# Sequence substitutions in a minibinder against Thioclava cytochrome c

The target is cytochrome c from Thioclava.

Target sequence: MRKSLLALTFLLPATAVLAQSPEDAVKARQGYFEMLGAQMAVLGPMAQGKIDFDATKAQIATDNIAALAKVNVAPLFMEGTSTDDMADTKAKPEIWSNMELFGEKATAFHEAAAEISAAAGSLETLQPAVGKLGGSCKGCHDEFRAK

Starting binder sequence: PEEMDDEMEEDFERYAEQVLKRIKERNGDDELTDEELRALLRKMRRSFLEFYEEFEDMVYLNM

In silico complex, binder last:
């Protein structure tokens, strides 16, 4: 009698790794950029002279940007999540055909964002730091963001 | 050479006043001549215009 042969009928990788879906990766990176944009909406008007400088609000927003700079967003730019693949993104396919330049733009952003908390103490230091961060955003968008 | 419209001029004046106030508080410098002050304001105006262009490009960050 061989009862052990009937117990053999399963399966299953106990280590089924849930692959991140392309749609979820796009939603996650868009959420990241929305959080970043909310901080810039605080800082921009101060640096433009449209409202008075507020050191407490500037410190909070710049600290939040520095925290966001620690996030590695590169995994959220999955292949197959460009404007060629999906309707709900502005990420150009050139990101994946020119990854060296994309990496350089990401580095410029991370460096500018990591420095900005130290600049929040006065308007004269904040304004050029927000400008440097903005230049890093534009540098990436000019190459890699669809209109 | 770039031009400022009236809104940008008001924004620049508000920005420049805050910066100049801090410089006076830090240095207490009575030695700025009219020429030195004009030179400083020209530098600040140039930096402000460059920033204003950079910020406009940052308005939409989504990718």
């Amino acid at each position: 009698m061989r009862k052990s042969l009937l117990a053999l009928t399963f399966l299953l990788p106990a280590t089924a790794v849930l692959a991140q879906s392309p749609e979820d990766a796009v939603k996650a990176r868009q959420g990241y950029f929305e959080m970043l944009g909310a901080q810039m909406a605080v800082l921009g008007p101060m640096a433009q002279g449209k409202i008075d400088f507020d050191a407490t609000k500037a410190q909070i927003a710049t600290d939040n940007i520095a925290a966001l700079a620690k996030v590695n967003v590169a995994p959220l730019f999955m292949e197959g999540t460009s404007t060629d693949d999906m309707a709900d993104t502005k990420a150009k396919p050139e990101i994946w055909s020119n990854m060296e330049l994309f990496g350089e733009k990401a580095t410029a952003f991370h460096e500018a964002a990591a420095e900005i908390s130290a600049a929040a103490g006065s308007l004269e230091t904040l304004q050029p730091a927000v400008g440097k961060l903005g230049g890093s955003c534009k540098g990436c968008h000019d190459e890699f963001r669809a209109k | 050479p770039e031009e400022m419209d009236d809104e940008m001029e008001e924004d620049f004046e508000r920005y420049a006043e805050q910066v100049l106030k801090r410089i006076k508080e830090r240095n207490g410098d009575d030695e700025l001549t009219d020429e030195e002050l004009r030179a400083l304001l020209r530098k600040m105006r140039r930096s402000f215009l460059e920033f204003y262009e950079e910020f406009e490009d940052m308005v939409y960050l989504n990718m």

All structures are computed, and the effect of each substitution is inferred from a prediction of the interface rather than measured.

1. The variant D11K underperforms the starting design in silico. In the parent, D11 lies on the binder's first helix, where it rests against target G49 and K50 and forms a salt bridge with the latter. Lysine reverses the charge and would face another lysine, so repulsion is a plausible cost. The model cannot place the variant reliably on the target, however, and charge may not be the only property that matters here.

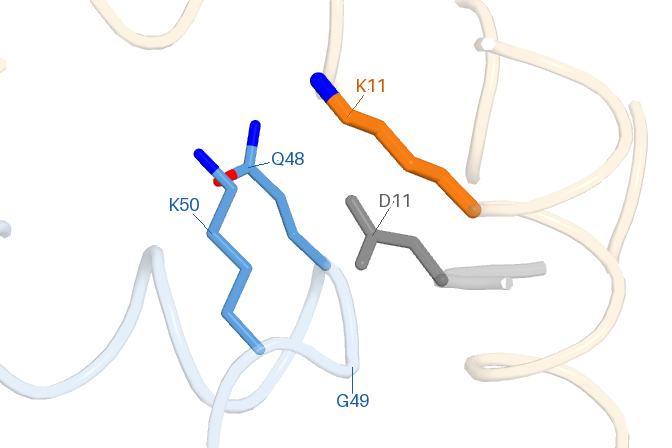
The D11K substitution beside target Q48, G49 and K50, with the old side chain in gray, the new one in orange and target residues in blue. The close-ups each come from a single predicted structure, whose polar contacts are dashed; the text counts only contacts that most of the models share.

2. N62S ranks about level with the parent, which is retained. Position 62 belongs to the binder's C-terminal loop, where asparagine lies against target Q30. The smaller serine gives up that contact, and its backbone forms a hydrogen bond to target R145. The tail appears able to trade one modest interaction for another.

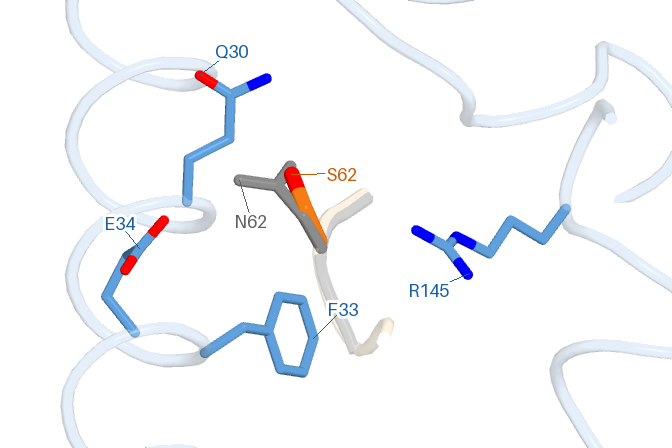
N62S, shown with target Q30, F33, E34 and R145.

3. L61E leaves the ranking essentially unchanged and is not kept. In the same loop, L61 fits against target L36, C137 and H141, a largely nonpolar patch. Glutamate instead forms salt bridges with target K90 and R145, while binder Y60 loses its backbone hydrogen bond to R145. The new ion pairs probably make up for the lost hydrophobic contact without adding to it.

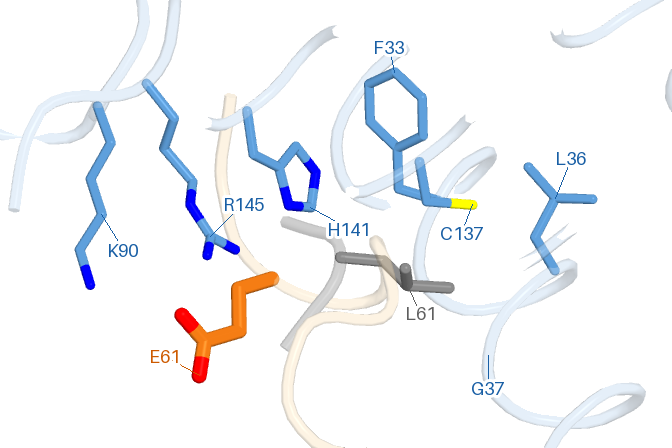
L61E among target F33, L36, G37, K90, C137, H141 and R145.

4. With D57T, the design performs about as well as the parent in silico, so aspartate stays. D57, near the end of the binder's second helix, forms a salt bridge with target K138, whereas the neutral threonine only grazes that lysine. This ion pair seems to contribute little, as is common for salt bridges that compete with water.

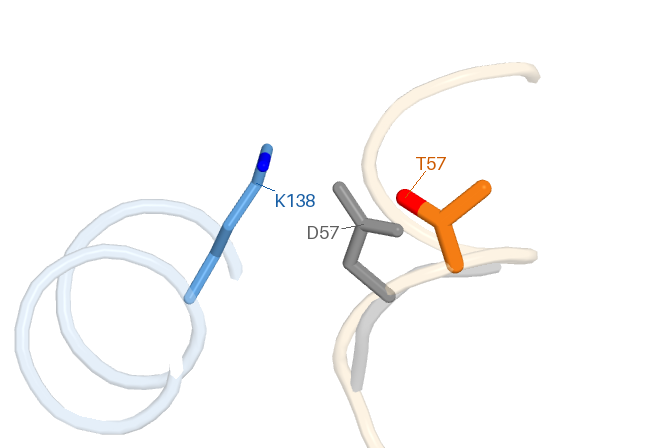
D57T next to target K138.

5. The triple variant R22E/F48N/L61E is a poorer predicted binder than the parent. R22, on the first helix, contacts target S122 and forms a salt bridge with target E124. F48, on the second helix, lies against target Q48, and L61 covers the nonpolar patch. The variant reverses a charge and removes two hydrophobic side chains, and no dependable binding arrangement emerges. L61E was neutral alone, which casts suspicion on the other two substitutions, but their effects cannot be separated.

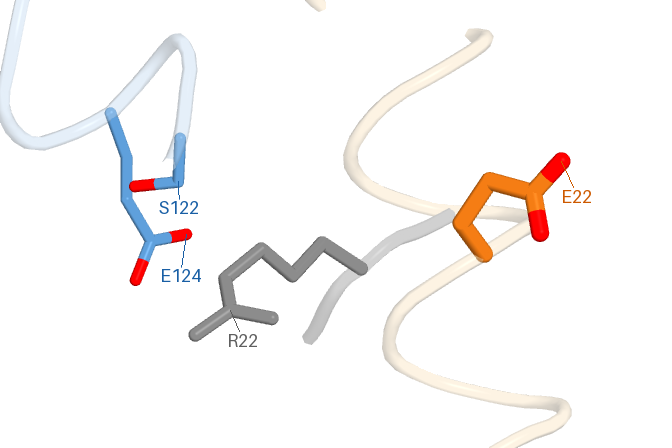
R22E near target S122 and E124, with the variant superimposed on the parent's pose.

6. R22E/F48N/E54Q also ranks lower. Alongside the same changes at 22 and 48, it neutralizes E54, a second-helix residue that hydrogen bonds to the backbone of target G135. The placement of the binder is again uncertain. The shared R22E/F48N pair may account for both results, although E54Q could carry a cost of its own.

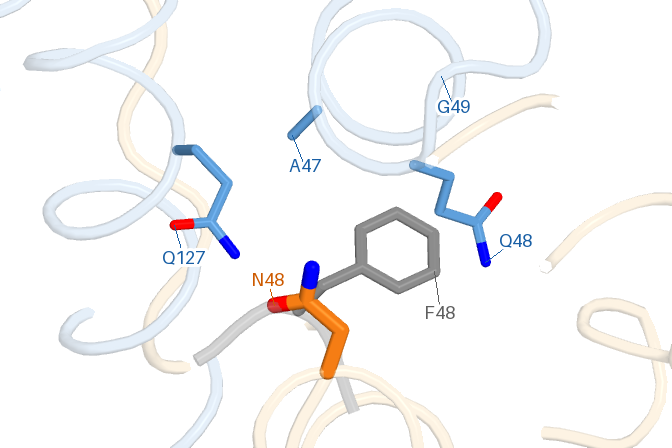
F48N near target A47, Q48, G49 and Q127, with the variant superimposed on the parent's pose.

7. D11E underperforms in silico. Glutamate preserves the negative charge that pairs with target K50 and lengthens the side chain by only one methylene group, yet the model finds no convincing pose. Since both lysine and glutamate fall short, the site beside target G49 and K50 may need the short reach of aspartate as well as its charge.

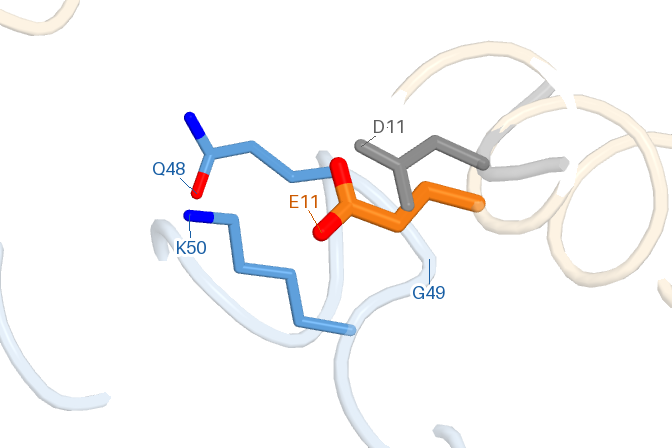
D11E beside target Q48, G49 and K50.

8. Q18R gives a poorer predicted binder. From the first helix, Q18 hydrogen bonds to the backbone of target F53 and lies against target L123. A bond to the backbone demands a particular distance and angle, which the longer, charged arginine may be unable to meet. This remains an inference, because the variant's contacts cannot be established.

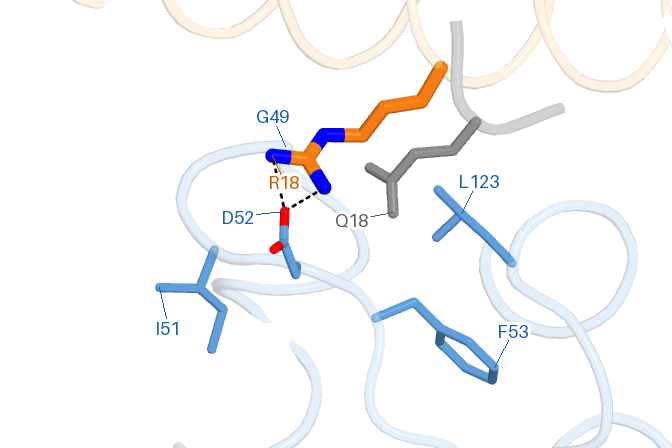
Q18R with target G49, I51, D52, F53 and L123.

9. F55M ranks below the parent. The ring of F55 extends from the second helix onto target G44 and Q48. Glycine leaves an open stretch of helix surface that a flat ring can cover well. Methionine is also hydrophobic, but it is narrower and more flexible and probably covers it less effectively. The variant has no well-defined position on the target.

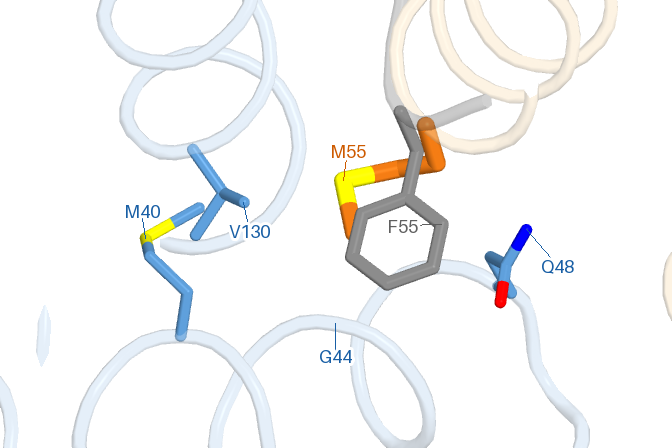
F55M facing target M40, G44, Q48 and V130.

10. Predicted binding is poorer with F48I. Isoleucine keeps position 48 nonpolar but replaces the ring that lies against target Q48 with a shorter, branched side chain, and the docking becomes uncertain. Hydrophobicity alone appears insufficient here. The result also makes F48N a reasonable suspect in variants 5 and 6.

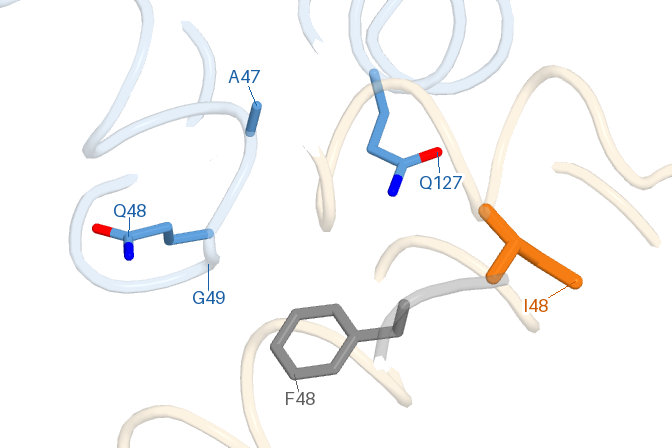
F48I near target A47, Q48, G49 and Q127, with the variant superimposed on the parent's pose.

11. R22E/S47R/E54N outperforms the parent by a wide margin in silico and becomes the new parent. E22 gives up arginine's salt bridge and sits near the like charge of target E124, but it hydrogen bonds to the backbone of target L123 and E124 and contacts S122 and L123. Those residues begin a helix, where exposed backbone NH groups suit a carboxylate. On the binder's second helix, S47 only brushed target Q127, whereas R47 makes a backbone hydrogen bond to it and lies against P128. N54 loses the bond to target G135 and just reaches K138. Elsewhere, binder I23 meets target E124, D11 loses its close packing on G49 and K50, and D57 switches its salt bridge from K138 to R145, coming near target D142. No one substitution can be credited, but R22E, also present in variants 5 and 6, is evidently compatible with a high ranking.

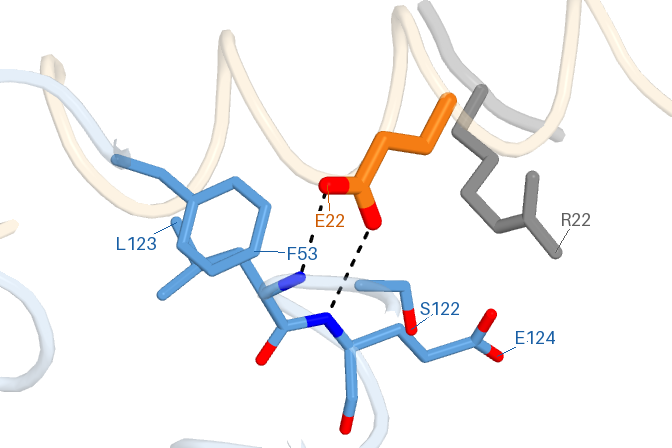
R22E with target F53, S122, L123 and E124.

12. F48E is a much poorer predicted binder than the new parent. Glutamate still touches target Q48 and adds a hydrogen bond to Q127, while binder D11 regains contact with K50. In the tail, binder N62 loses its contacts with target Q30, and M63 its backbone bond with K90. The new hydrogen bond seems poor compensation for replacing an aromatic surface with a charge that is costly to shield from water. Every variant lacking F48 has ranked lower.

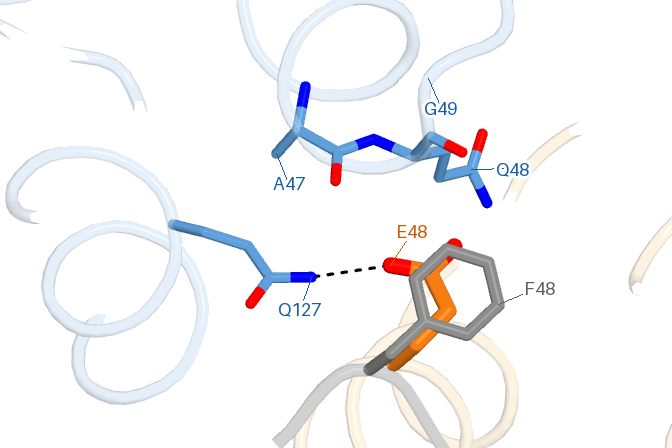
F48E near target A47, Q48, G49 and Q127.

13. L61F ranks higher and is carried forward. Phenylalanine contacts the same target residues as leucine does in the parent, namely F33, L36, C137 and H141. Its larger ring probably fills this partly aromatic patch more completely. With glutamate neutral in variant 3, the position looks tolerant of change but responsive to a better fit. The tail also shifts: binder D57 gains a backbone hydrogen bond to target H141, N62 changes its hydrogen bonding with Q30 and reaches K90, and M63 loses its backbone bond with K90.

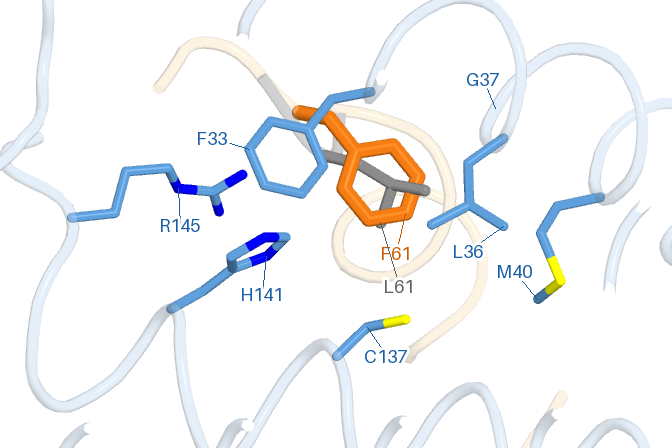
L61F among target F33, L36, G37, M40, C137, H141 and R145.

14. Y60D yields a better predicted binder, which becomes the parent. In the C-terminal loop, Y60 engages target R145 only through a backbone hydrogen bond. Aspartate keeps that bond, sits closely against the arginine and forms a salt bridge with it. Binder D57 also gains a backbone bond to R145, N62 pairs its backbone with that of target K90, and F55 reaches target M40. The added negative charge plausibly secures the tail against this basic residue.

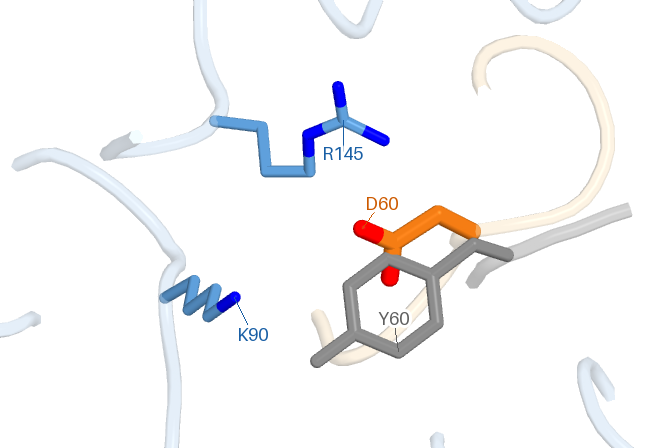
Y60D with target K90 and R145.

15. F55M, now applied to this parent, underperforms it by a large margin in silico. Phenylalanine spans target M40, G44 and Q48, whereas methionine retains only G44. Binder M58 picks up contact with M40, but D11 loses its packing on target G49, N54 its packing on K138, and D57 its backbone bond to H141. Together with variant 9, this suggests that the broad ring helps seat the second helix.

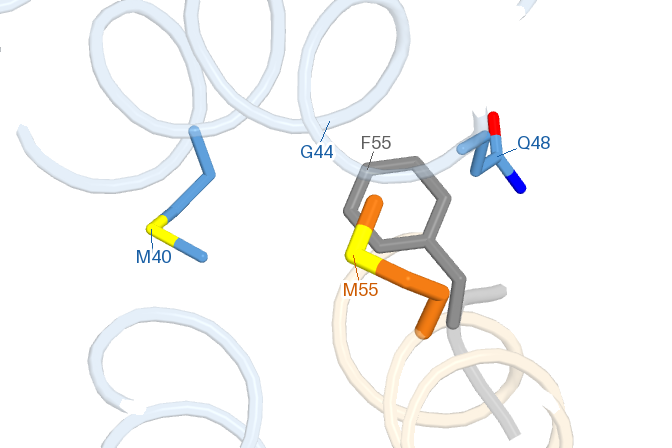
F55M facing target M40, G44 and Q48.

16. D57G ranks lower than the parent. D57 now makes backbone hydrogen bonds to target H141 and R145 and a salt bridge with R145, while glycine hardly reaches either residue. Removing the like charge near target D142 does not compensate, nor do new contacts from binder N54 and M58. Binder F51 also loses target G44, and Y52 loses K50. Threonine was tolerated in variant 4, when D57 had a different partner, so the cost may reflect either the newer interactions or glycine's tendency to loosen a helix.

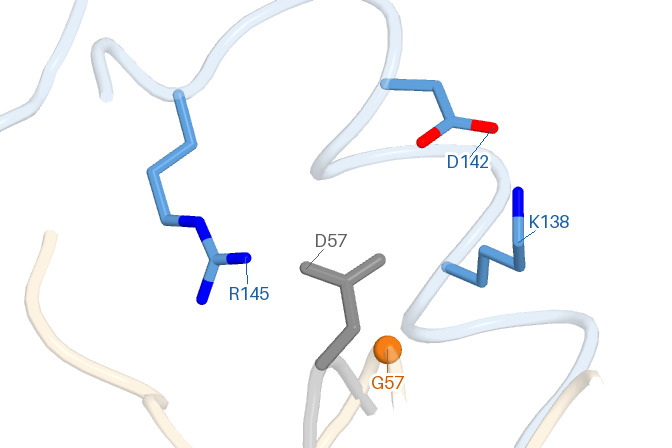
D57G near target K138, D142 and R145.

17. N54Q makes the design a far poorer predicted binder. In this parent, N54 lies against target K138. Glutamine carries the same amide on a longer arm and only skims target G131, G135 and K138. Although binder M58 and F61 gain contact with target M40, D57 loses its backbone bonds to H141 and R145 and its salt bridge. The extra length may displace the end of the helix, a reading consistent with the longer E54 and Q54 appearing only in lower-ranked designs.

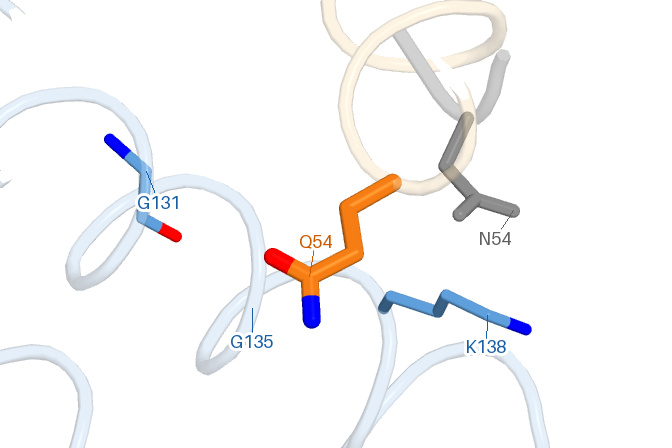
N54Q beside target G131, G135 and K138.

18. R47Y underperforms the parent in silico and is not kept. R47 now makes only glancing contact with target Q127 and P128, while tyrosine forms a backbone hydrogen bond to Q127 and lies against P128. The contacts therefore do not explain the decline.

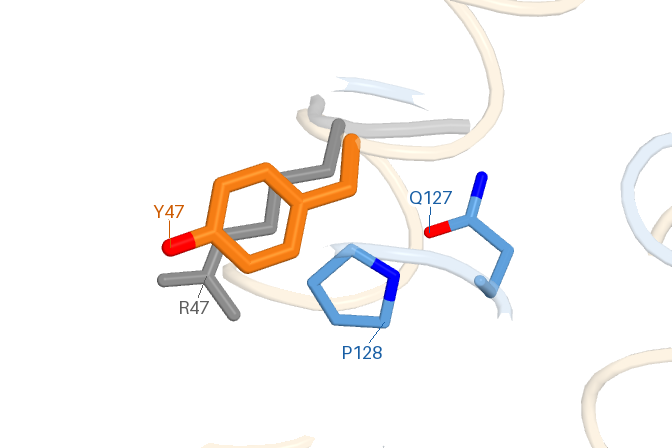
R47Y with target Q127 and P128.

The best design overall is variant 14, which carries R22E/S47R/E54N/Y60D/L61F. It ranks far above the starting design, and its interface is predicted with confidence.

Final binder sequence: PEEMDDEMEEDFERYAEQVLKEIKERNGDDELTDEELRALLRKMRRRFLEFYENFEDMVDFNM

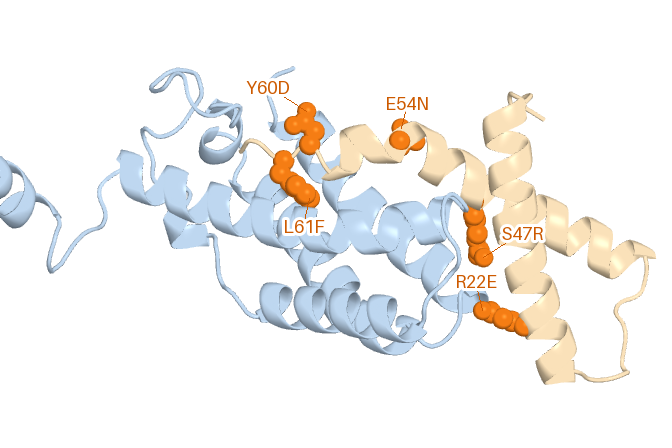
The final complex, with the target in pale blue, the binder in pale orange and the side chains that differ from the starting design as orange spheres.

For this target, the predictions favor aromatic side chains at the center of the interface: binder F48 against target Q48, and F55 across target M40, G44 and Q48. Binder F51 and Y52 share this surface, although neither was varied. A further ring at binder position 61 suits the patch formed by target F33, L36, C137 and H141.

Around this core, the predictions favor polar side chains of the right length. These are binder D11 beside target K50, Q18 at the backbone of target F53, the short N54 beside target K138, and D57 and D60 at target R145. Binder E22, at the start of the target helix bearing L123 and E124, is supported only as part of a combination, and arginine is preferred to tyrosine at 47 for reasons that remain unclear. Position 62 tolerates serine in the starting design. The changes to avoid are loss of the rings at 48 and 55, longer side chains at 11, 18 and 54, and glycine at 57.